User: How does this antibody Fv sit on its target, Holo from Actinomycetes?

Target: MTQQTTAPIDVIKEWILGKHEDRTDVAADEDLIENRLVDSLSFVEFVFLIEETAGVEIDLDNLDINDVRTLDAIEKRFLAG

Starting design: VH: QVQLQESGPGLVKPSETLSLTCTVSGFSDGVFSSNWVRQAPGKGLEWLGVILERRYFNYNTPFTSRLTISVDTSKNQFSLKLSSVTAADTAVYYCARRAPGEAFHWGQGTLVTVSS VL: EIVLTQSPDFQSVTPKEKVTITCRASQSVGRSFHWYQQKPDQSPKLLIKHVSTLESGIPSRFSGSGSGTDFTLTINSLEAEDAATYYCQQSQLWRVTFGQGTKLEIK

Modelled complex:
């Protein structure tokens, strides 16, 4: 019987690590935008991953960037249920 | 242009495992979700589940104990396994995928009949 | 689980008439709400996304409206080619669900 063992936040974390081969980890409170782990070229994919793992649509015109600035913020705002 | 094609046996015996593969051709860069949807003859559309980034999956509640969706990125394929099938599982099975800002892109569908 | 209930299940209609199909959600779905058309032996075709946004290539006689739990698809001047089954879809709260479908036939 197959059970989900992947936390939703880990999908996002592993995607970040896959785009940054010089990194082995991302701290939960690390600023993803200031540290250029997510930039304007990757932002659309980043939001899509949050939407798909959270099961919600994100309105980019009304998004507070601080809600997606760290893995902790994403989890608190979108993934805590 | 992305194209999806379902393949697998069209006939499966009751209590056995239904197994289908979706082959994706064309452009496949970036992030997308890979989905299975089915439609019993004369019935409506029923979403079965999704897999995202090869490992995160979410299955529709009736199927959580029987369904496995998996990915083979080396072949540009994702697969469906549905265990312990009955006649109620007879349907046209569609694979579908969604990329950022897009609607589902659907395969052609393949009929699977569950019969002795 | 969010259940989508369409009305009517079936409607026999005359060309040029206005047709309205409704979809009621068991709980609020926001803007993650879409309409599809399916003709026999074909895959579903997206008509309207995010409640009211017409998909590219879809005739302007189709429109969508609604909010919260009550949504409507309108065909303002039915064409014979619009004979099909129509489905609402939501993708809110972890799951994709479809309405049971509304079949339109031409008189």

Advisor: Every structure and binding effect described here is computed, not measured in a laboratory. Numbering is sequential along each chain, and residues without a heavy-chain or light-chain label are the target's.

Heavy-chain Val31, Leu52 and Pro100 cover a target helix carrying Val44, Phe48 and Leu49. Its Glu52 takes a hydrogen bond from heavy-chain Ser33 and a salt bridge from heavy-chain Arg98. Heavy-chain Tyr56 and Phe57 meet the target's N-terminal stretch, while light-chain Leu93 and Trp94 lie along target residues 53 to 55.

User: Is heavy-chain Tyr56 to Thr, with Pro100 to Trp, bad news for binding?

Advisor: Yes, the prediction is far worse. Heavy-chain Tyr56 rests against Pro8, Val11 and Thr53, and heavy-chain Pro100 against Val44 and Phe48. The variant cannot be placed reliably, so lost aromatic packing and crowding by tryptophan are only possible explanations.

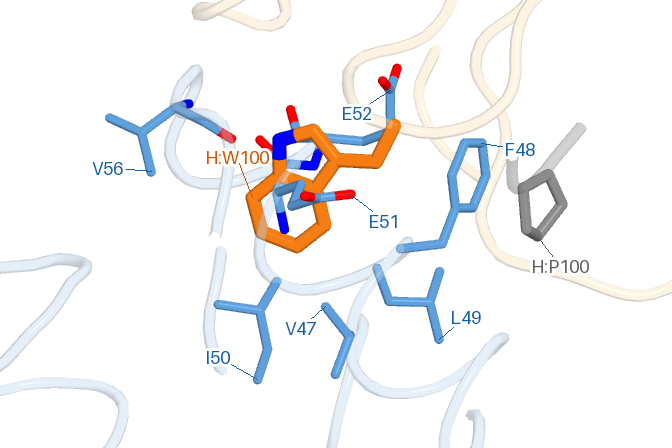
Heavy-chain Pro100 to Trp is overlaid on the earlier pose near Phe48 and Glu52, with the old side chain gray, the new orange and target residues blue. Each close-up shows one of several predicted models, with close polar atoms joined by dashes; the description keeps to bonds found in a majority of the models.

User: Does light-chain Ser91 to Arg sacrifice binding strength?

Advisor: No, predicted strength improves greatly. The serine in CDR-L3 only grazes Gly55, whereas arginine reaches Glu52 and forms a salt bridge, the likely source of the gain. This variant becomes the parent, the design that receives further substitutions.

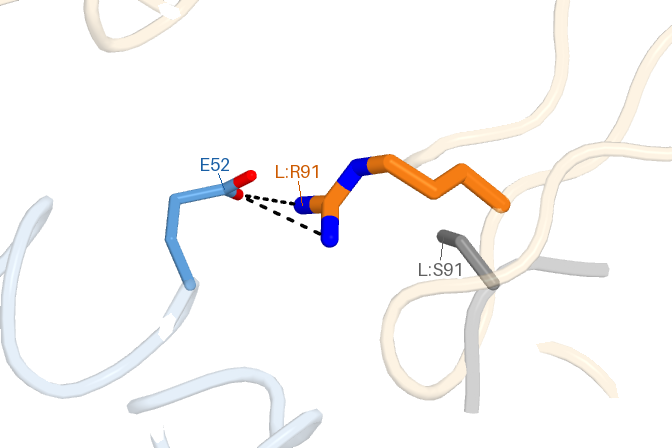
Light-chain Ser91 to Arg is shown with Glu52.

User: Does the antibody bind better with heavy-chain Val31 to Ile and Phe57 to Thr?

Advisor: No, it is predicted to bind far worse. Isoleucine still meets Glu45, Phe48 and Leu49 but loses Trp15. Threonine keeps a backbone hydrogen bond to Gln4 but gives up the ring's packing along Thr2, Gln3 and Gln4. Either loss could matter.

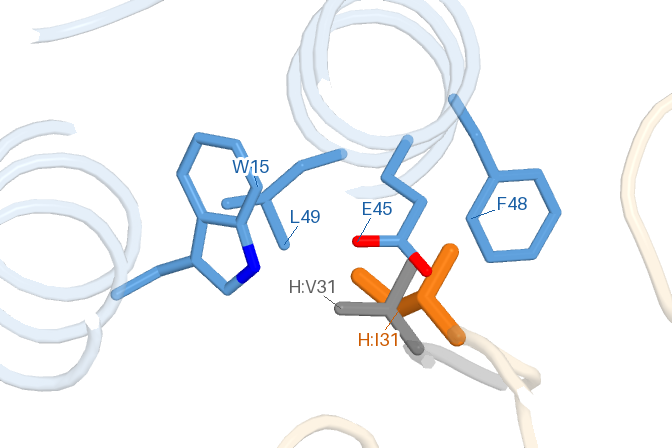
Heavy-chain Val31 to Ile is shown with Trp15, Glu45, Phe48 and Leu49.

User: Would heavy-chain Phe104 to Glu, with light-chain Gln92 to Ser, make a stronger or weaker binder?

Advisor: Stronger, as modelled, and this becomes the parent. Neither position has much target contact before or after. The pose shifts, however, and heavy-chain Ser33 gains packing against Phe48 and a hydrogen bond to Glu52, while heavy-chain Arg55 loses a salt bridge to Glu14. The benefit seems indirect and cannot be assigned to either substitution.

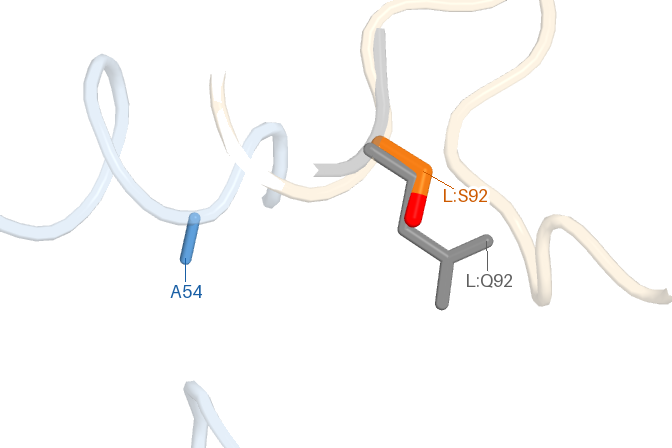
Light-chain Gln92 to Ser appears near Ala54, with the old binder overlaid on the new pose.

User: Tighter or looser after heavy-chain Ala99 to Gly and light-chain Trp94 to Gly?

Advisor: Much looser, by prediction. Heavy-chain position 99 only brushes Phe48 either way. Removing the tryptophan costs packing against Val11 and Thr53 and a backbone hydrogen bond to Thr53. Two glycines may also make the loops floppier.

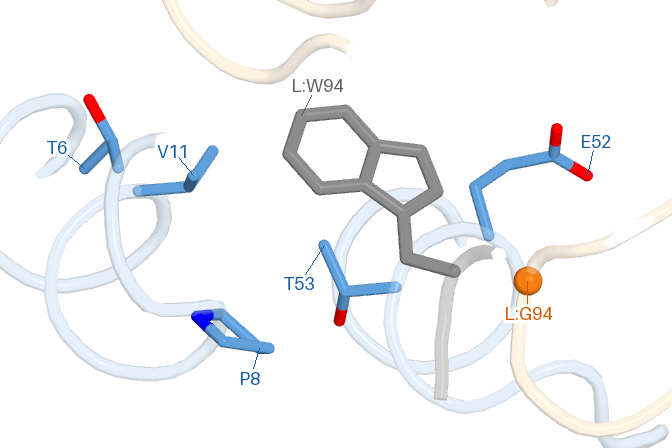
Light-chain Trp94 to Gly is shown with Val11 and Thr53.

User: Is heavy-chain Ser33 to Arg, with Pro100 to Phe, bad news?

Advisor: Yes, computed binding falls sharply. The serine hydrogen-bonds to Glu52, and the proline fits against Val44 and Phe48. No dependable pose emerges for the variant, perhaps because there is too little room for larger side chains beside this helix.

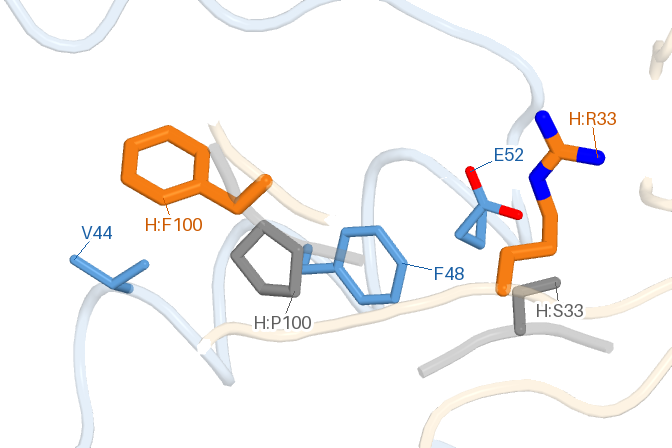
Heavy-chain Ser33 to Arg and Pro100 to Phe are overlaid on the earlier pose near Val44, Phe48 and Glu52.

User: Does light-chain Ser32 to Trp sacrifice strength?

Advisor: Yes, a great deal of predicted strength. Serine hydrogen-bonds to the Gly55 backbone. Tryptophan bonds to the Ala54 backbone instead and covers Ala54 through Val56, but heavy-chain contacts with Phe48 and Thr6 disappear. Its bulk may unseat the rest of the interface.

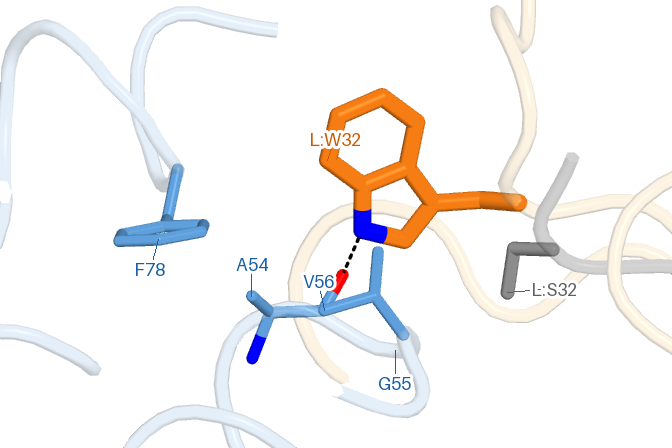
Light-chain Ser32 to Trp is shown with Ala54, Gly55 and Val56.

User: Does the antibody bind better with light-chain Leu93 to Gln?

Advisor: No, binding is expected to be worse. Leucine lies against Leu79 and shares a backbone hydrogen bond with Ala54, while glutamine holds no lasting contact. A polar amide probably suits that hydrophobic spot poorly.

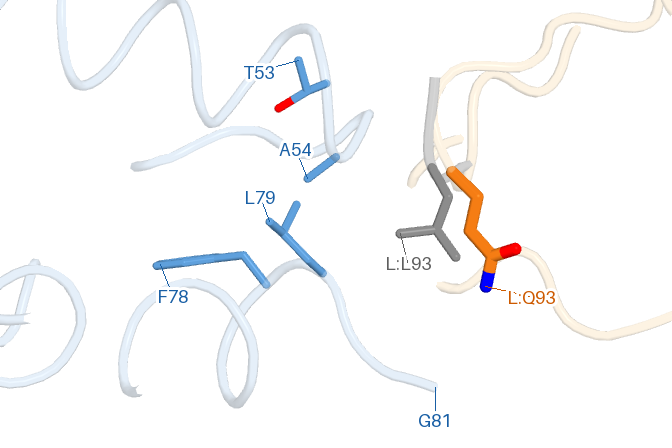
Light-chain Leu93 to Gln is shown with Ala54 and Leu79.

User: Would heavy-chain Phe32 to Tyr, with light-chain Leu93 to Asn, be stronger or weaker?

Advisor: Weaker, in the prediction. Either aromatic ring only skims Phe48. Asparagine loses the leucine's Ala54 and Leu79 contacts, echoing glutamine, though its effect is not isolated here.

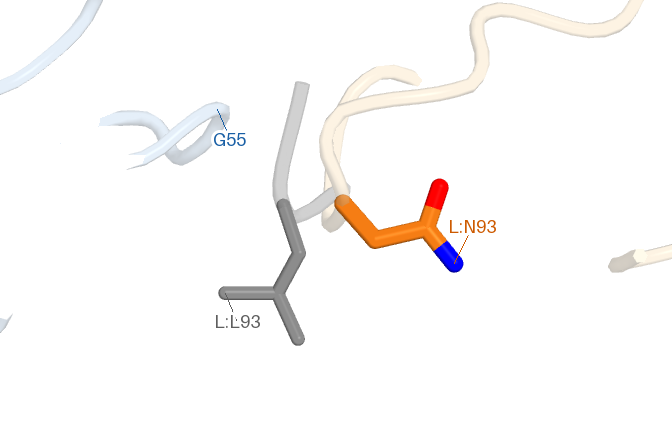
Light-chain Leu93 to Asn appears near Gly55, with the old binder overlaid on the new pose.

User: Tighter or looser after heavy-chain Val31 to Ile and Phe57 to Thr, on the current parent?

Advisor: Tighter, as computed, and this becomes the parent. Isoleucine covers Glu45, Phe48 and Leu49 just as valine does, while threonine loses packing with Gln3 and a backbone hydrogen bond to Thr6. These contacts do not explain the gain. The same pair fares far worse without heavy-chain Glu104 and light-chain Ser92, so its effect appears to depend on that background, perhaps through the shifted pose.

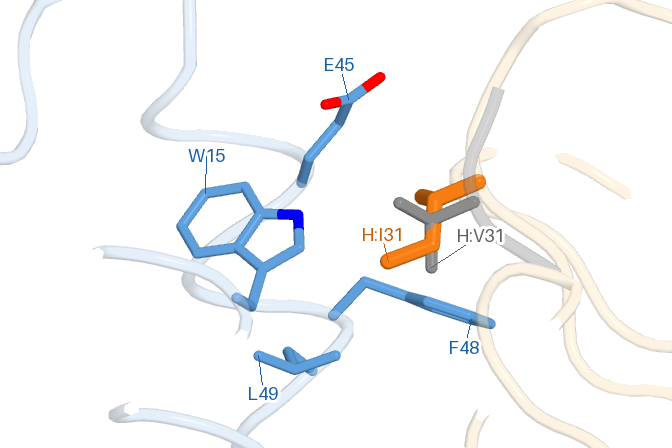
Heavy-chain Val31 to Ile is shown with Trp15, Glu45, Phe48 and Leu49.

User: Is heavy-chain Ile31 to Leu, with light-chain Trp94 to Phe, bad news?

Advisor: Yes, very bad news for predicted binding. Leucine touches the same residues as isoleucine. Phenylalanine keeps the backbone bond to Thr53 but loses tryptophan's packing against Thr6, Val11 and Thr53. The smaller ring is a plausible cause, though leucine's different branching may contribute.

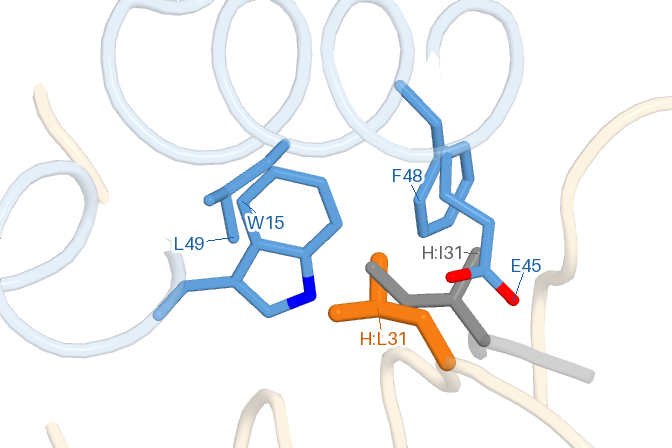
Heavy-chain Ile31 to Leu is shown with Glu45, Phe48 and Leu49.

User: Does heavy-chain Ile31 to Arg, with light-chain Leu93 to Asn, sacrifice strength?

Advisor: Yes, modelled strength drops steeply. Arginine leaves Phe48 and Leu49 and scarcely reaches Glu45, despite their opposite charges. Asparagine retains the Ala54 backbone bond but loses Leu79. Both substitutions remove hydrophobic packing, which probably accounts for the drop.

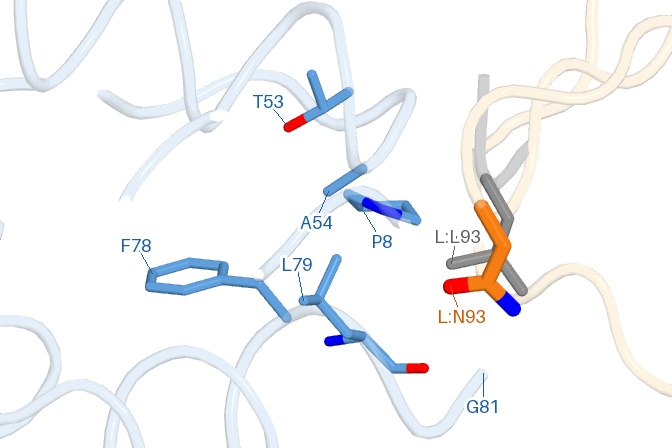
Light-chain Leu93 to Asn is shown with Ala54 and Leu79.

User: Does the antibody bind better with heavy-chain Arg98 to Gly?

Advisor: No, the prediction is far worse. This CDR-H3 arginine leans on Phe48 and pairs with Glu52. Glycine has no side chain for either job, and the variant finds no reliable pose, suggesting that the arginine is an anchor.

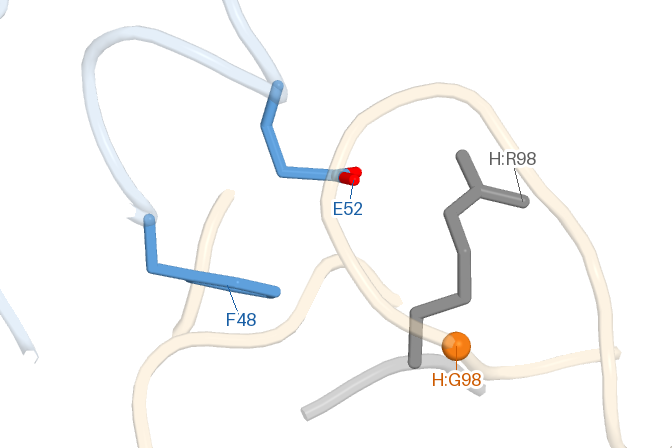
Heavy-chain Arg98 to Gly is overlaid on the earlier pose near Phe48 and Glu52.

User: Would heavy-chain Arg98 to Leu, with light-chain Ser92 to Met, be stronger or weaker?

Advisor: Much weaker, by prediction. Leucine cannot replace the salt bridge to Glu52 and makes no stable contact. Methionine settles against Gly55, where serine only grazes Ala54, and the antibody sits differently. The new packing apparently cannot make up for the missing arginine.

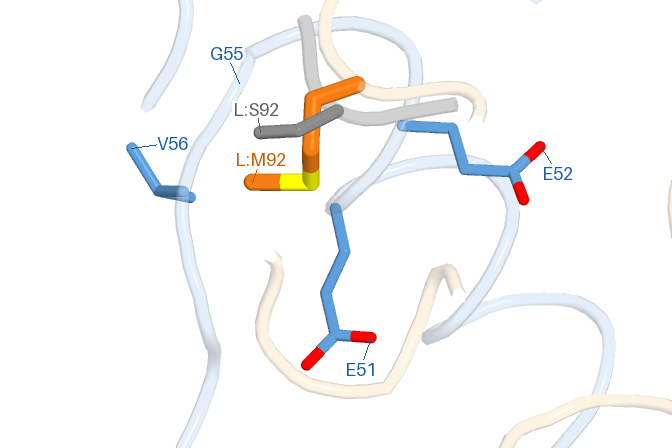
Light-chain Ser92 to Met appears near Glu52 and Gly55, with the old binder overlaid on the new pose.

User: Tighter or looser after heavy-chain Tyr56 to Trp and Asn58 to Phe?

Advisor: Far looser, as modelled. Tryptophan keeps tyrosine's packing against Val11, Glu14 and Trp15, but hydrogen-bonds to Glu14 instead of the Trp15 backbone. Phenylalanine adds glancing contacts where asparagine has no steady ones. Despite gains elsewhere, heavy-chain Ser33 and Leu52 lose Phe48, so the added bulk may pull the antibody off that helix.

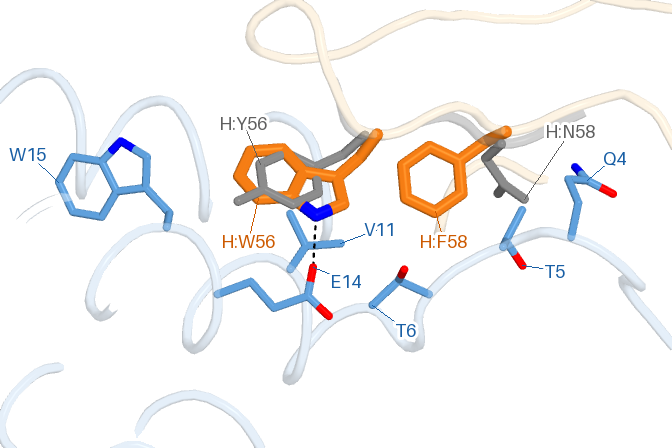
Heavy-chain Tyr56 to Trp and Asn58 to Phe are shown with Thr6, Val11, Glu14 and Trp15.

User: Is heavy-chain Arg55 to Ser, with light-chain Trp94 to Phe, bad news?

Advisor: Yes, expected binding is worse. Neither arginine nor serine engages the target steadily. Phenylalanine holds Thr53 but loses Thr6 and Val11, again suggesting that tryptophan's larger ring is useful.

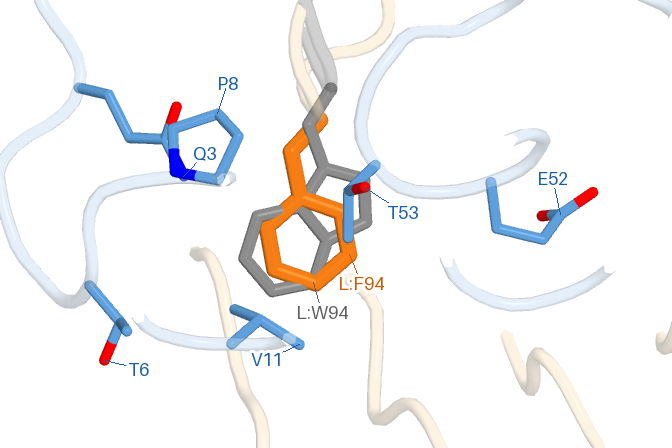
Light-chain Trp94 to Phe is shown with Thr6, Val11 and Thr53.

User: Which design comes out best, and what does this target want?

Advisor: The best carries heavy-chain Val31 to Ile, Phe57 to Thr and Phe104 to Glu, with light-chain Ser91 to Arg and Gln92 to Ser. It is predicted to bind far better than the start, with a confidently modelled interface.

Its sequence: VH: QVQLQESGPGLVKPSETLSLTCTVSGFSDGIFSSNWVRQAPGKGLEWLGVILERRYTNYNTPFTSRLTISVDTSKNQFSLKLSSVTAADTAVYYCARRAPGEAEHWGQGTLVTVSS VL: EIVLTQSPDFQSVTPKEKVTITCRASQSVGRSFHWYQQKPDQSPKLLIKHVSTLESGIPSRFSGSGSGTDFTLTINSLEAEDAATYYCQQRSLWRVTFGQGTKLEIK

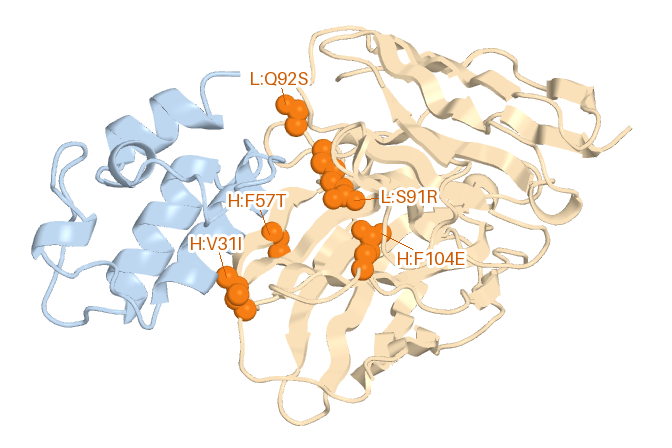
The final complex shows the target in pale blue and the binder in pale orange, with side chains that differ from the start as orange spheres.

The predictions favor positive charge around Glu52. Heavy-chain Arg98 supplies the salt bridge, supported by a hydrogen bond from the small heavy-chain Ser33. Light-chain Arg91 brings a large predicted gain on its own, although its bridge is not among the final design's main contacts.

They also favor compact hydrophobic side chains over Val44, Phe48 and Leu49, namely heavy-chain Ile31, Leu52 and Pro100. Around that core, they favor heavy-chain Tyr56 against Val11 and Trp15, the broad ring of light-chain Trp94 across Thr6, Val11 and Thr53, and the nonpolar light-chain Leu93 against Leu79.

They argue against removing heavy-chain Arg98, putting tryptophan at light-chain position 32 or making light-chain position 93 polar. Shrinking light-chain Trp94 or enlarging heavy-chain positions 33, 56 and 100 also looks risky, though that evidence comes from paired substitutions. A new local contact appears to be a poor trade when it costs packing against Phe48.